Minibinder design against an Oscillospiraceae dTTP/UTP pyrophosphatase

The target is a dTTP/UTP pyrophosphatase from an Oscillospiraceae bacterium, possibly a single domain of it. Its site comprises a helix face, a neighboring strand and nearby loops, addressed by a 92-residue minibinder. All structures and binding outcomes here come from prediction, not measurement.

Target sequence: MYILASASPRRKELLSLITTDFKIVPSGEEETVPNNIPPEKQPEYLARLKALSVSRNYPEYTVIGADTSVIADGKILGKPKNRSEAWDMITALSGSTHKVITGCAIVKKGVCRSFSKETLVEFYALDEREIEEYISTDEPYDKAGAYGIQGRGALLVKGIKGDYFNVVGLPVAALKRELGV

Starting binder: GELPVIISAGMSDEELIKALRSKVRRTKDEEDKKLLIFLIFLFIKKIKDKELKKKLQDELEAFLREAKKSGDPDIVSFADSVIKRVEKNKRQ

The predicted pose of the binder on its target:
């Protein structure tokens, strides 16, 4: 009935709030974006790409794709490759507000519908010790923007404006309404 | 947004690519066009039949080079990005 086109354990858990009758089929494609897609539009574009790619082999299923980006100063912050990059990213986010945008796509009966959600996330002003302590954990290195709001990264966040679950990786309330269930 | 895409059970790779190219020509929204073109690239990349894959890669490059003749900088930049990816894939 449903396919989640994502390997993210966080998205699996969140989708389970809506339905348990789904299977996971990751897109398996390189998720690079062609030139000229503005940062704020890239999550929805990638979500559409993932859902449509997977739907090729599962035309009878409703396929759900998702993609999440951290955007600061108009730039997408990817996953840090090393400690120096993680330090730079957390420093750039310190004491400021950044955007987290999740794009969602639903492919059903050959029609792709999509949307995006934006949440503003504000960090406390962090001193160097706090930054060093955080980037010394394993947490930054598999996460956009070098942080995760559910783990130890929760201690960096002063507040949010918008949907918390959007920051985790899937805006489930909005998704439920788009699915019509 | 909303984008109707024709994907039927039992479509061959060649039928799927042909259907997607037809959809590109009928699609007015530029971001939807870019999405469809990139989908074509990805589906061609997955083709195991080496002769069919090369045929479809060549056809995609020709299509993209024709699209560049519009002179629109956004279209030219996007097409160049995809052409570069196709050429890289040919060398593998």
């Amino acid at each position: 009935m449903y396919i989640l086109a994502s390997a993210s354990p966080r998205r699996k858990e969140l989708l389970s709030l809506i339905t348990t009758d789904f299977k996971i089929v990751p897109s398996g494609e390189e998720e690079t974006v062609p030139n000229n897609i503005p940062p704020e539009k890239q999550p929805e574009y990638l979500a559409r790409l993932k859902a449509l790619s997977v739907s090729r082999n599962y035309p009878e299923y409703t396929v759900i794709g998702a993609d999440t980006s951290v955007i600061a100063d108009g730039k997408i912050l990817g996953k840090p490759k090393n400690r120096s990059e993680a330090w730079d990213m957390i420093t750039a986010l310190s004491g400021s507000t950044h955007k987290v945008i999740t794009g969602c796509a639903i492919v059903k009966k050959g029609v792709c519908r999509s949307f995006s959600k934006e949440t503003l996330v504000e960090f406390y002003a962090l001193d160097e010790r706090e930054i060093e302590e955080y980037i010394s954990t394993d947490e930054p290195y598999d996460k956009a923007g070098a942080y995760g709001i559910q783990g130890r990264g929760a201690l960096l966040v002063k507040g949010i404006k918008g949907d918390y679950f959007n920051v985790v990786g899937l805006p489930v309330a909005a998704l439920k309404r788009e699915l019509g269930v | 947004g909303e984008l109707p895409v024709i994907i039927s059970a039992g479509m061959s790779d060649e039928e799927l690519i042909k259907a997607l190219r037809s959809k590109v020509r009928r699609t007015k929204d530029e971001e939807d066009k870019k999405l469809l073109i990139f989908l074509i690239f990805l589906f061609i990349k997955k083709i195991k039949d080496k002769e069919l894959k090369k045929k479809l890669q060549d056809e995609l490059e020709a299509f993209l080079r024709e699209a560049k003749k519009s002179g629109d900088p956004d279209i030219v930049s996007f097409a160049d990005s995809v052409i570069k990816r196709v050429e890289k894939n040919k060398r593998q």

Each candidate is made from and compared with the template, the best design so far. Substitutions are always in the binder, and the residues they contact belong to the target.

The first candidate combines F38E and S81E. Phe38, in helix 2, lies against target Pro34 and Leu49, and Ser81, in helix 4, against Asn35. The pair is predicted to improve binding and enters the template. Glu38 keeps Leu49 and hydrogen-bonds to Thr32, while Glu81 only grazes the target. An acid may suit this partly polar spot, though neither substitution is isolated.

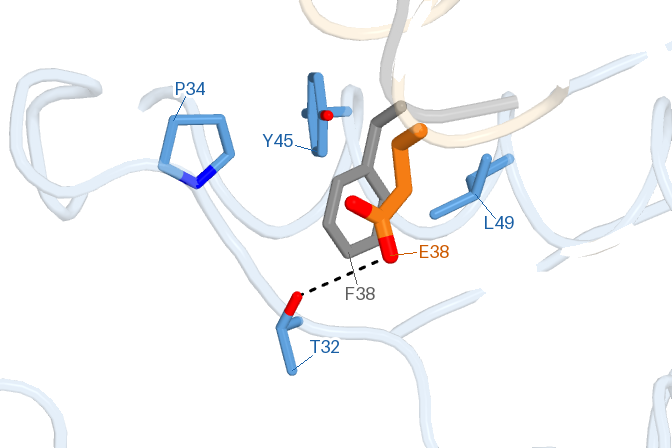
F38E with target Thr32, Pro34, Tyr45 and Leu49; close-ups show old side chains in gray, new ones in orange and target residues in blue. Each close-up shows one of several predicted models, with close polar atoms joined by dashes; the discussion ignores those that don't recur across predictions.

G1L alters a strand residue that pairs with the backbone of target Ser114. With it come L35V and L39H in helix 2, where Leu35 contacts Tyr45, Arg48 and Leu49, and Leu39 contacts Leu49, Leu52 and Ser53. The modelled interface deteriorates sharply. No reliable placement emerges, perhaps because shorter valine and polar histidine cover the target's leucines poorly.

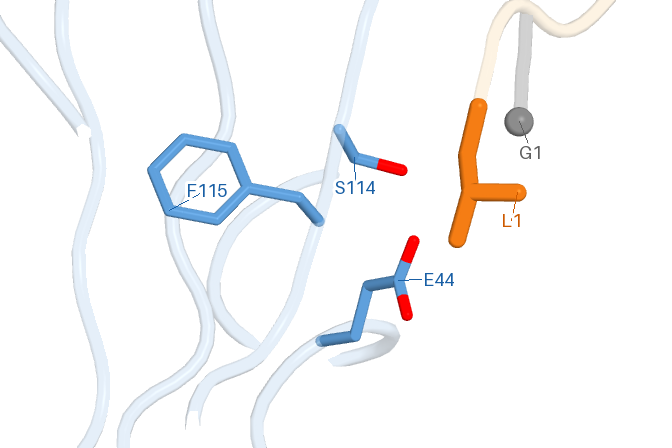
G1L with target Glu44, Ser114 and Phe115.

L35I revisits the leucine on target Tyr45, Arg48 and Leu49, while R85K replaces a helix 4 arginine hydrogen-bonded to Thr32. This is computed to be unfavorable. Ile35 keeps the same partners, but Lys85 scarcely reaches Thr32. The lost bond or isoleucine's branching near the backbone could be responsible.

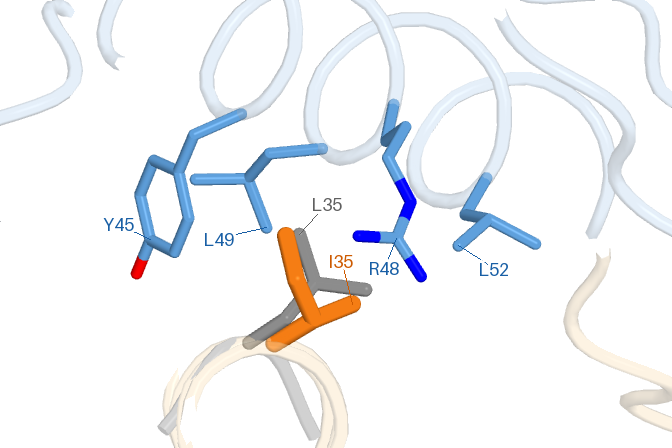
L35I with target Tyr45, Arg48, Leu49 and Leu52.

G1S adds a hydroxyl beside target Ser114, and L16A trims a helix 1 leucine resting on Arg56. Predicted binding is essentially unchanged, and the template stays. Ser1 preserves the backbone pairing and Ala16 nearly loses Arg56, suggesting that the leucine contributes little.

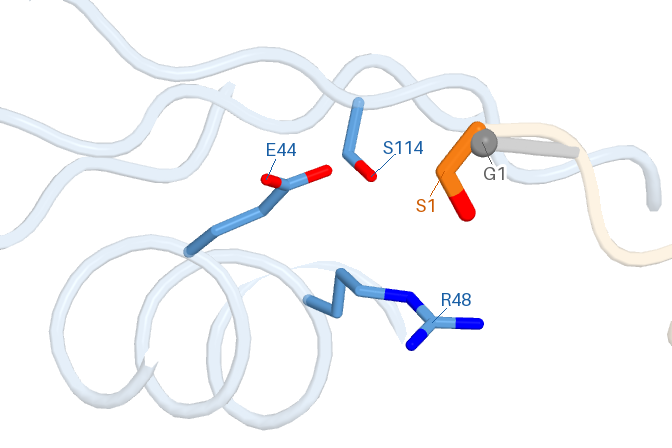
G1S with target Glu44, Arg48 and Ser114.

Next are D32T, at a helix 2 aspartate salt-bridged to target Arg48, and L35F, beside Tyr45, Arg48 and Leu49. Together they are predicted to impair binding severely. Phe35 also reaches Leu52, but Thr32 of the binder makes no lasting contact, and binder Glu31 loses its salt bridge to Lys41. Lost charge pairing and the ring's bulk are both plausible causes.

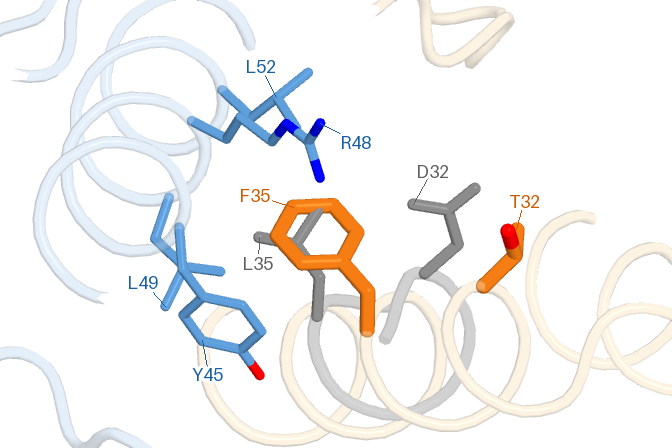
L35F and D32T with target Tyr45, Arg48, Leu49 and Leu52.

G1S returns at the Ser114 pairing, now with K34E at a helix 2 lysine touching target Pro34. The modelled interface improves, and both substitutions are carried forward. Ser1 adds a hydrogen bond to Ser114; Glu34 retains Pro34 and bonds to Asn36, which binder Asp74 releases. The earlier neutral result with G1S points tentatively to K34E, whose charge may suit nearby target Lys41 and Arg48.

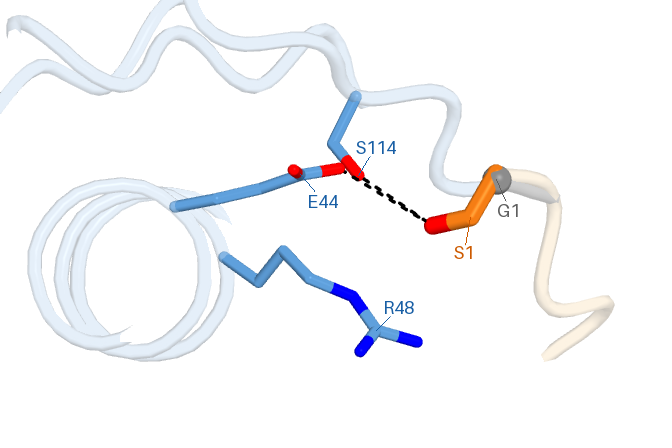
G1S with target Glu44, Arg48 and Ser114.

L3I changes the strand residue backbone-paired with target Cys112, and E38R reverses the charge next to Leu49. The combination is computed to be strongly unfavorable. Ile3 keeps its pairing, and Arg38 hydrogen-bonds to Tyr45 and the Thr32 backbone. However, binder Glu31 loses packing against Ile37 and Lys41, and Glu34 against Pro34, so the long cation may unsettle its neighbors.

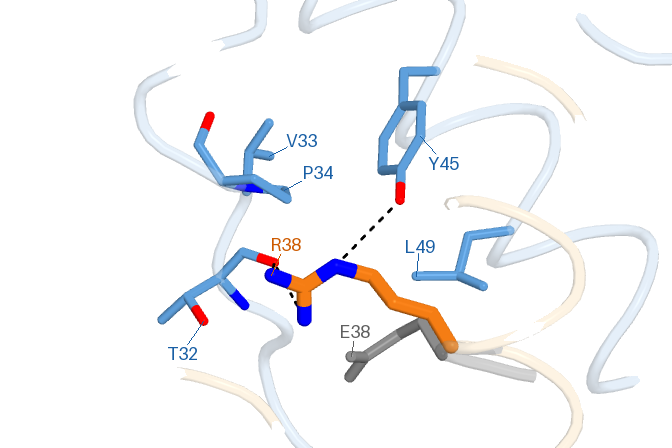
E38R with target Thr32, Val33, Pro34, Tyr45 and Leu49.

E2Y and R85Y put tyrosines where Glu2 meets target Val111 and Arg113 and where Arg85 meets Thr32. A large loss of binding is predicted. Tyr2 keeps its partners, Tyr85 disengages, and binder Glu31 again loses packing. Removing an acid beside Arg113 or losing the Thr32 contact may explain it.

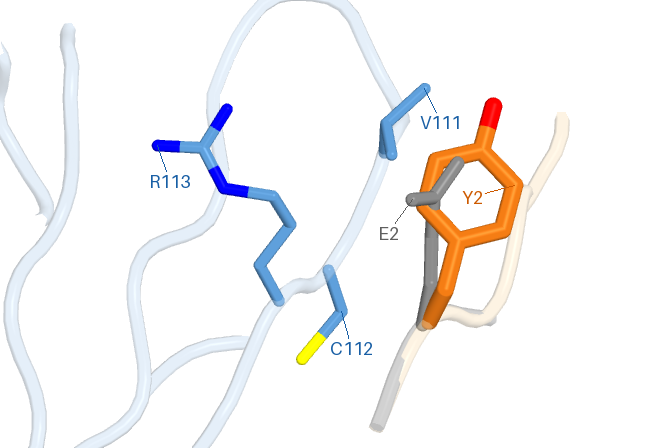
E2Y with target Val111, Cys112 and Arg113.

L16G removes a side chain touching target Arg56, while F43W enlarges a helix 2 ring on Ser53 and Arg56. The modelled interface rates about the same, so neither is kept. Trp43 still contacts Arg56, but Gly16 does not, and binder Ile7, Met11 and Asp13 lose it too. This edge appears forgiving, unless the larger ring compensates.

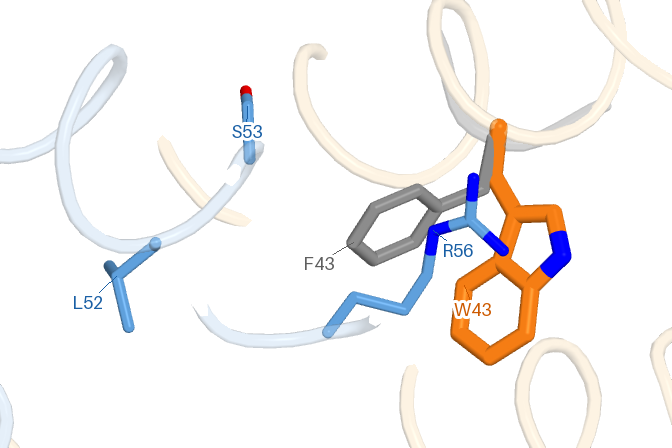
F43W with target Leu52, Ser53 and Arg56.

L16M, E34A and L35E alter, respectively, the contacts with target Arg56, with Pro34 and Asn36, and with Tyr45, Arg48, Leu49 and Leu52. They are predicted to impair binding greatly. The binder has no dependable docking position. Burying a charge at 35 is a likely cause, although Ala34 also cannot make the side-chain bond to Asn36.

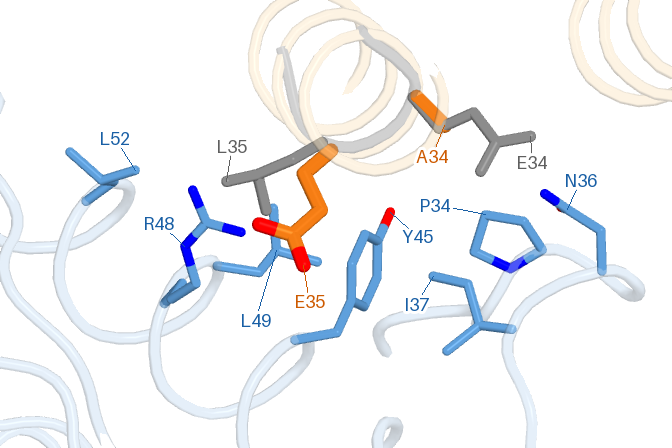
L35E and E34A, overlaid on the earlier design's pose, with target Pro34, Asn36, Ile37, Tyr45, Arg48, Leu49 and Leu52.

M11A shortens a loop residue whose backbone bonds to target Arg56, and E38D shortens the acid against Leu49. The computed effect is neutral, leaving the template in place. Ala11 keeps the bond, which needs no side chain. Asp38 retains Leu49 and bonds to Tyr45, so either acid seems acceptable.

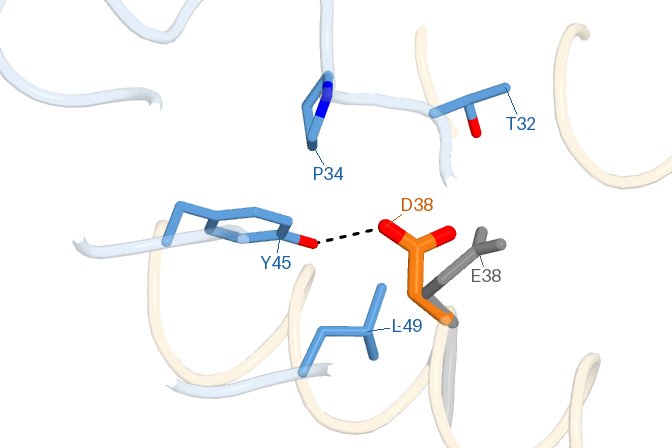
E38D with target Thr32, Pro34, Tyr45 and Leu49.

I7L and M11D change loop residues contacting target Arg56, and L35M changes the leucine among Tyr45, Arg48, Leu49 and Leu52. The modelled interface deteriorates markedly. Leu7 moves to Ser55, while Asp11 and Met35 keep their partners. Flexible methionine may fit less snugly, but the contacts do little to explain so large a drop.

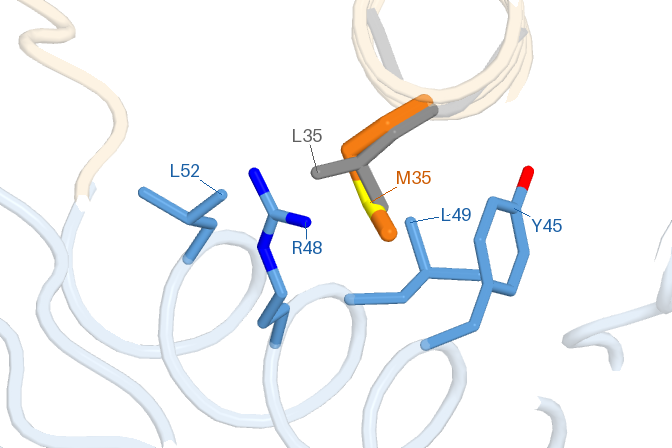
L35M with target Tyr45, Arg48, Leu49 and Leu52.

E31S and L42P both fall in helix 2. Glu31 touches target Ile37 and salt-bridges Lys41; Leu42 contacts Glu29 and Leu49. The result is computed to be highly unfavorable. Ser31 hardly meets Lys41, Pro42 keeps only Leu49, and the binder shifts, losing its backbone pairing with Cys112. Proline probably distorts the helix, compounding the lost salt bridge.

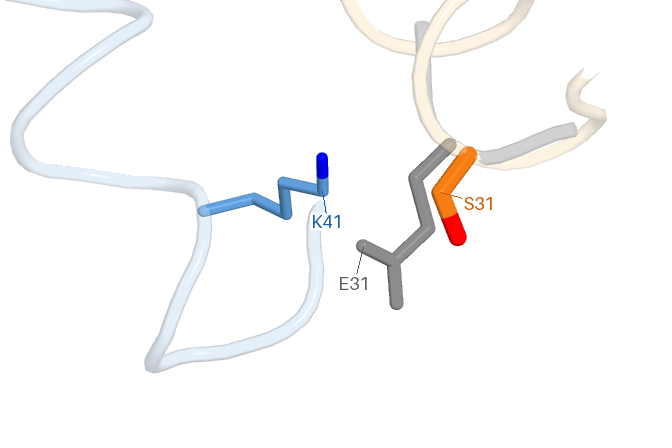
E31S with target Lys41, with the old binder superimposed on the new pose.

A9E changes a loop alanine that skims target Pro59 and Glu60, and L42W enlarges the leucine on Glu29 and Leu49. Predicted binding falls steeply. Glu9 contacts Pro59 but brings like charge close to Glu60, while Trp42 reaches Ser53 and binder Leu39 loses it. Repulsion and crowding could each contribute.

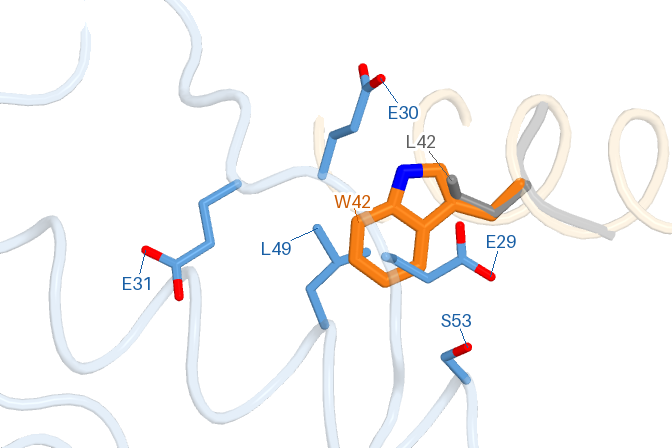
L42W with target Glu29, Glu30, Glu31, Leu49 and Ser53.

E2L, M11L and E31D act at the contacts with target Val111 and Arg113, with Arg56, and with Ile37 and Lys41, respectively. The modelled interface worsens considerably. Both leucines keep the old contacts, and Asp31 retains the Lys41 salt bridge but loses its packing. Glutamate's length at 31, or its charge at 2, may matter.

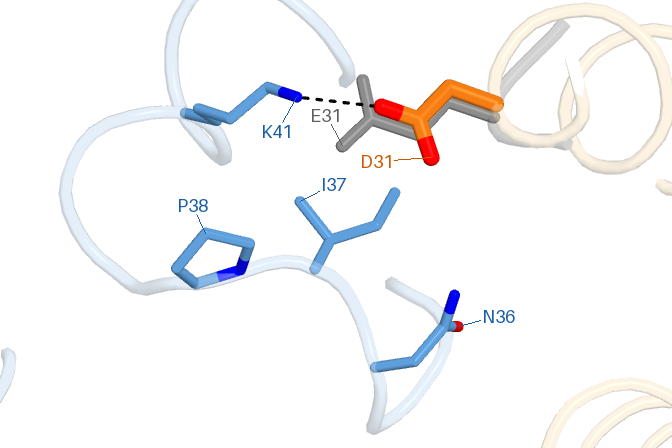
E31D with target Asn36, Ile37, Pro38 and Lys41.

F43L replaces the ring on target Ser53 and Arg56, D74H a helix 4 residue brushing Asn36, and R85Y the arginine on Thr32. This set is predicted to impair binding heavily. The complex cannot be modelled with confidence, leaving the cause open, though R85Y also featured in an earlier large decline.

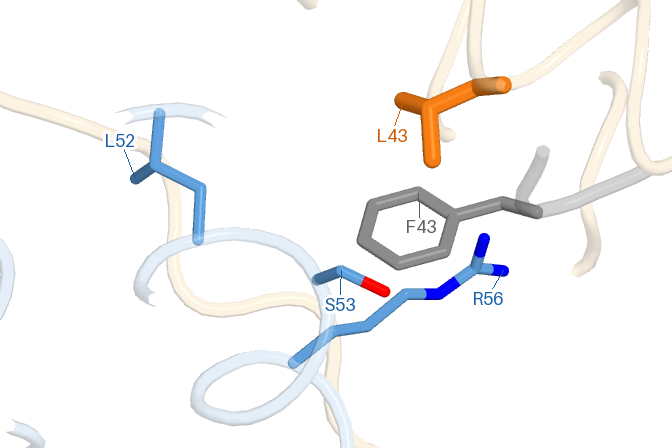
F43L with target Leu52, Ser53 and Arg56.

I6G removes a loop side chain that only skirts target Gly110, L16A trims the leucine on Arg56, and D72S changes a loop residue without a persistent target contact. The candidate is computed to be favorable and becomes the template. Gly6 and Ala16 make only marginal contact, and Ser72 still has no stable partner. The backbone of binder Ser12 gains a bond to Arg56, while Ile7 loses that residue. The loop may settle differently, but no single substitution can be credited.

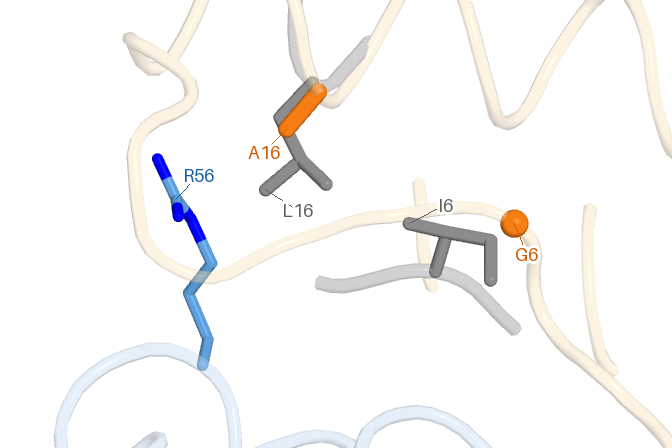
L16A and I6G with target Arg56.

This last template is the best design overall, carrying G1S, I6G, L16A, K34E, F38E, D72S and S81E. Its interface is confidently modelled, and it is predicted to bind far better than the start.

Final binder: SELPVGISAGMSDEEAIKALRSKVRRTKDEEDKELLIELIFLFIKKIKDKELKKKLQDELEAFLREAKKSGSPDIVSFADEVIKRVEKNKRQ

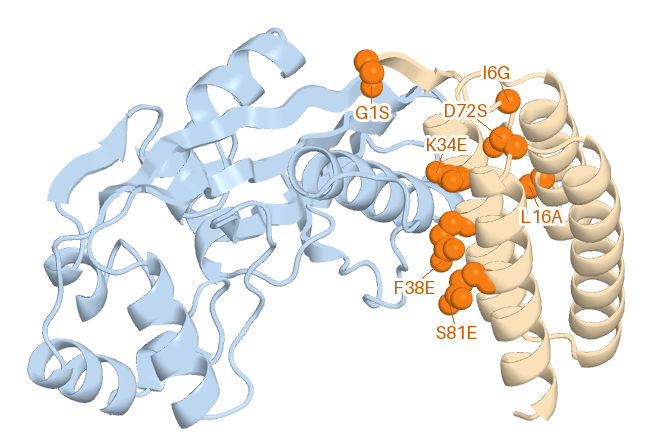
The final complex, with the target pale blue, the binder pale orange and side chains that differ from the start as orange spheres.

The predictions favor a binder that pairs its N-terminal backbone with target Gly110, Cys112 and Ser114 and covers Tyr45, Leu49 and Leu52 with leucines at 35, 39 and 42. Every candidate replacing one of these leucines scores worse, though always alongside other substitutions. Around that core, they favor binder Glu31 and Asp32 facing target Lys41 and Arg48, Glu2 beside Arg113, Glu34 near Asn36, an acid at 38 and Arg85 reaching Thr32. Near target Arg56, an aromatic residue at 43 accompanies backbone hydrogen bonds, and small side chains suffice at 11 and 16. They argue against charge or altered shape at the core leucines, proline within helix 2, arginine at 38, tyrosine at 85 and an acid next to target Glu60.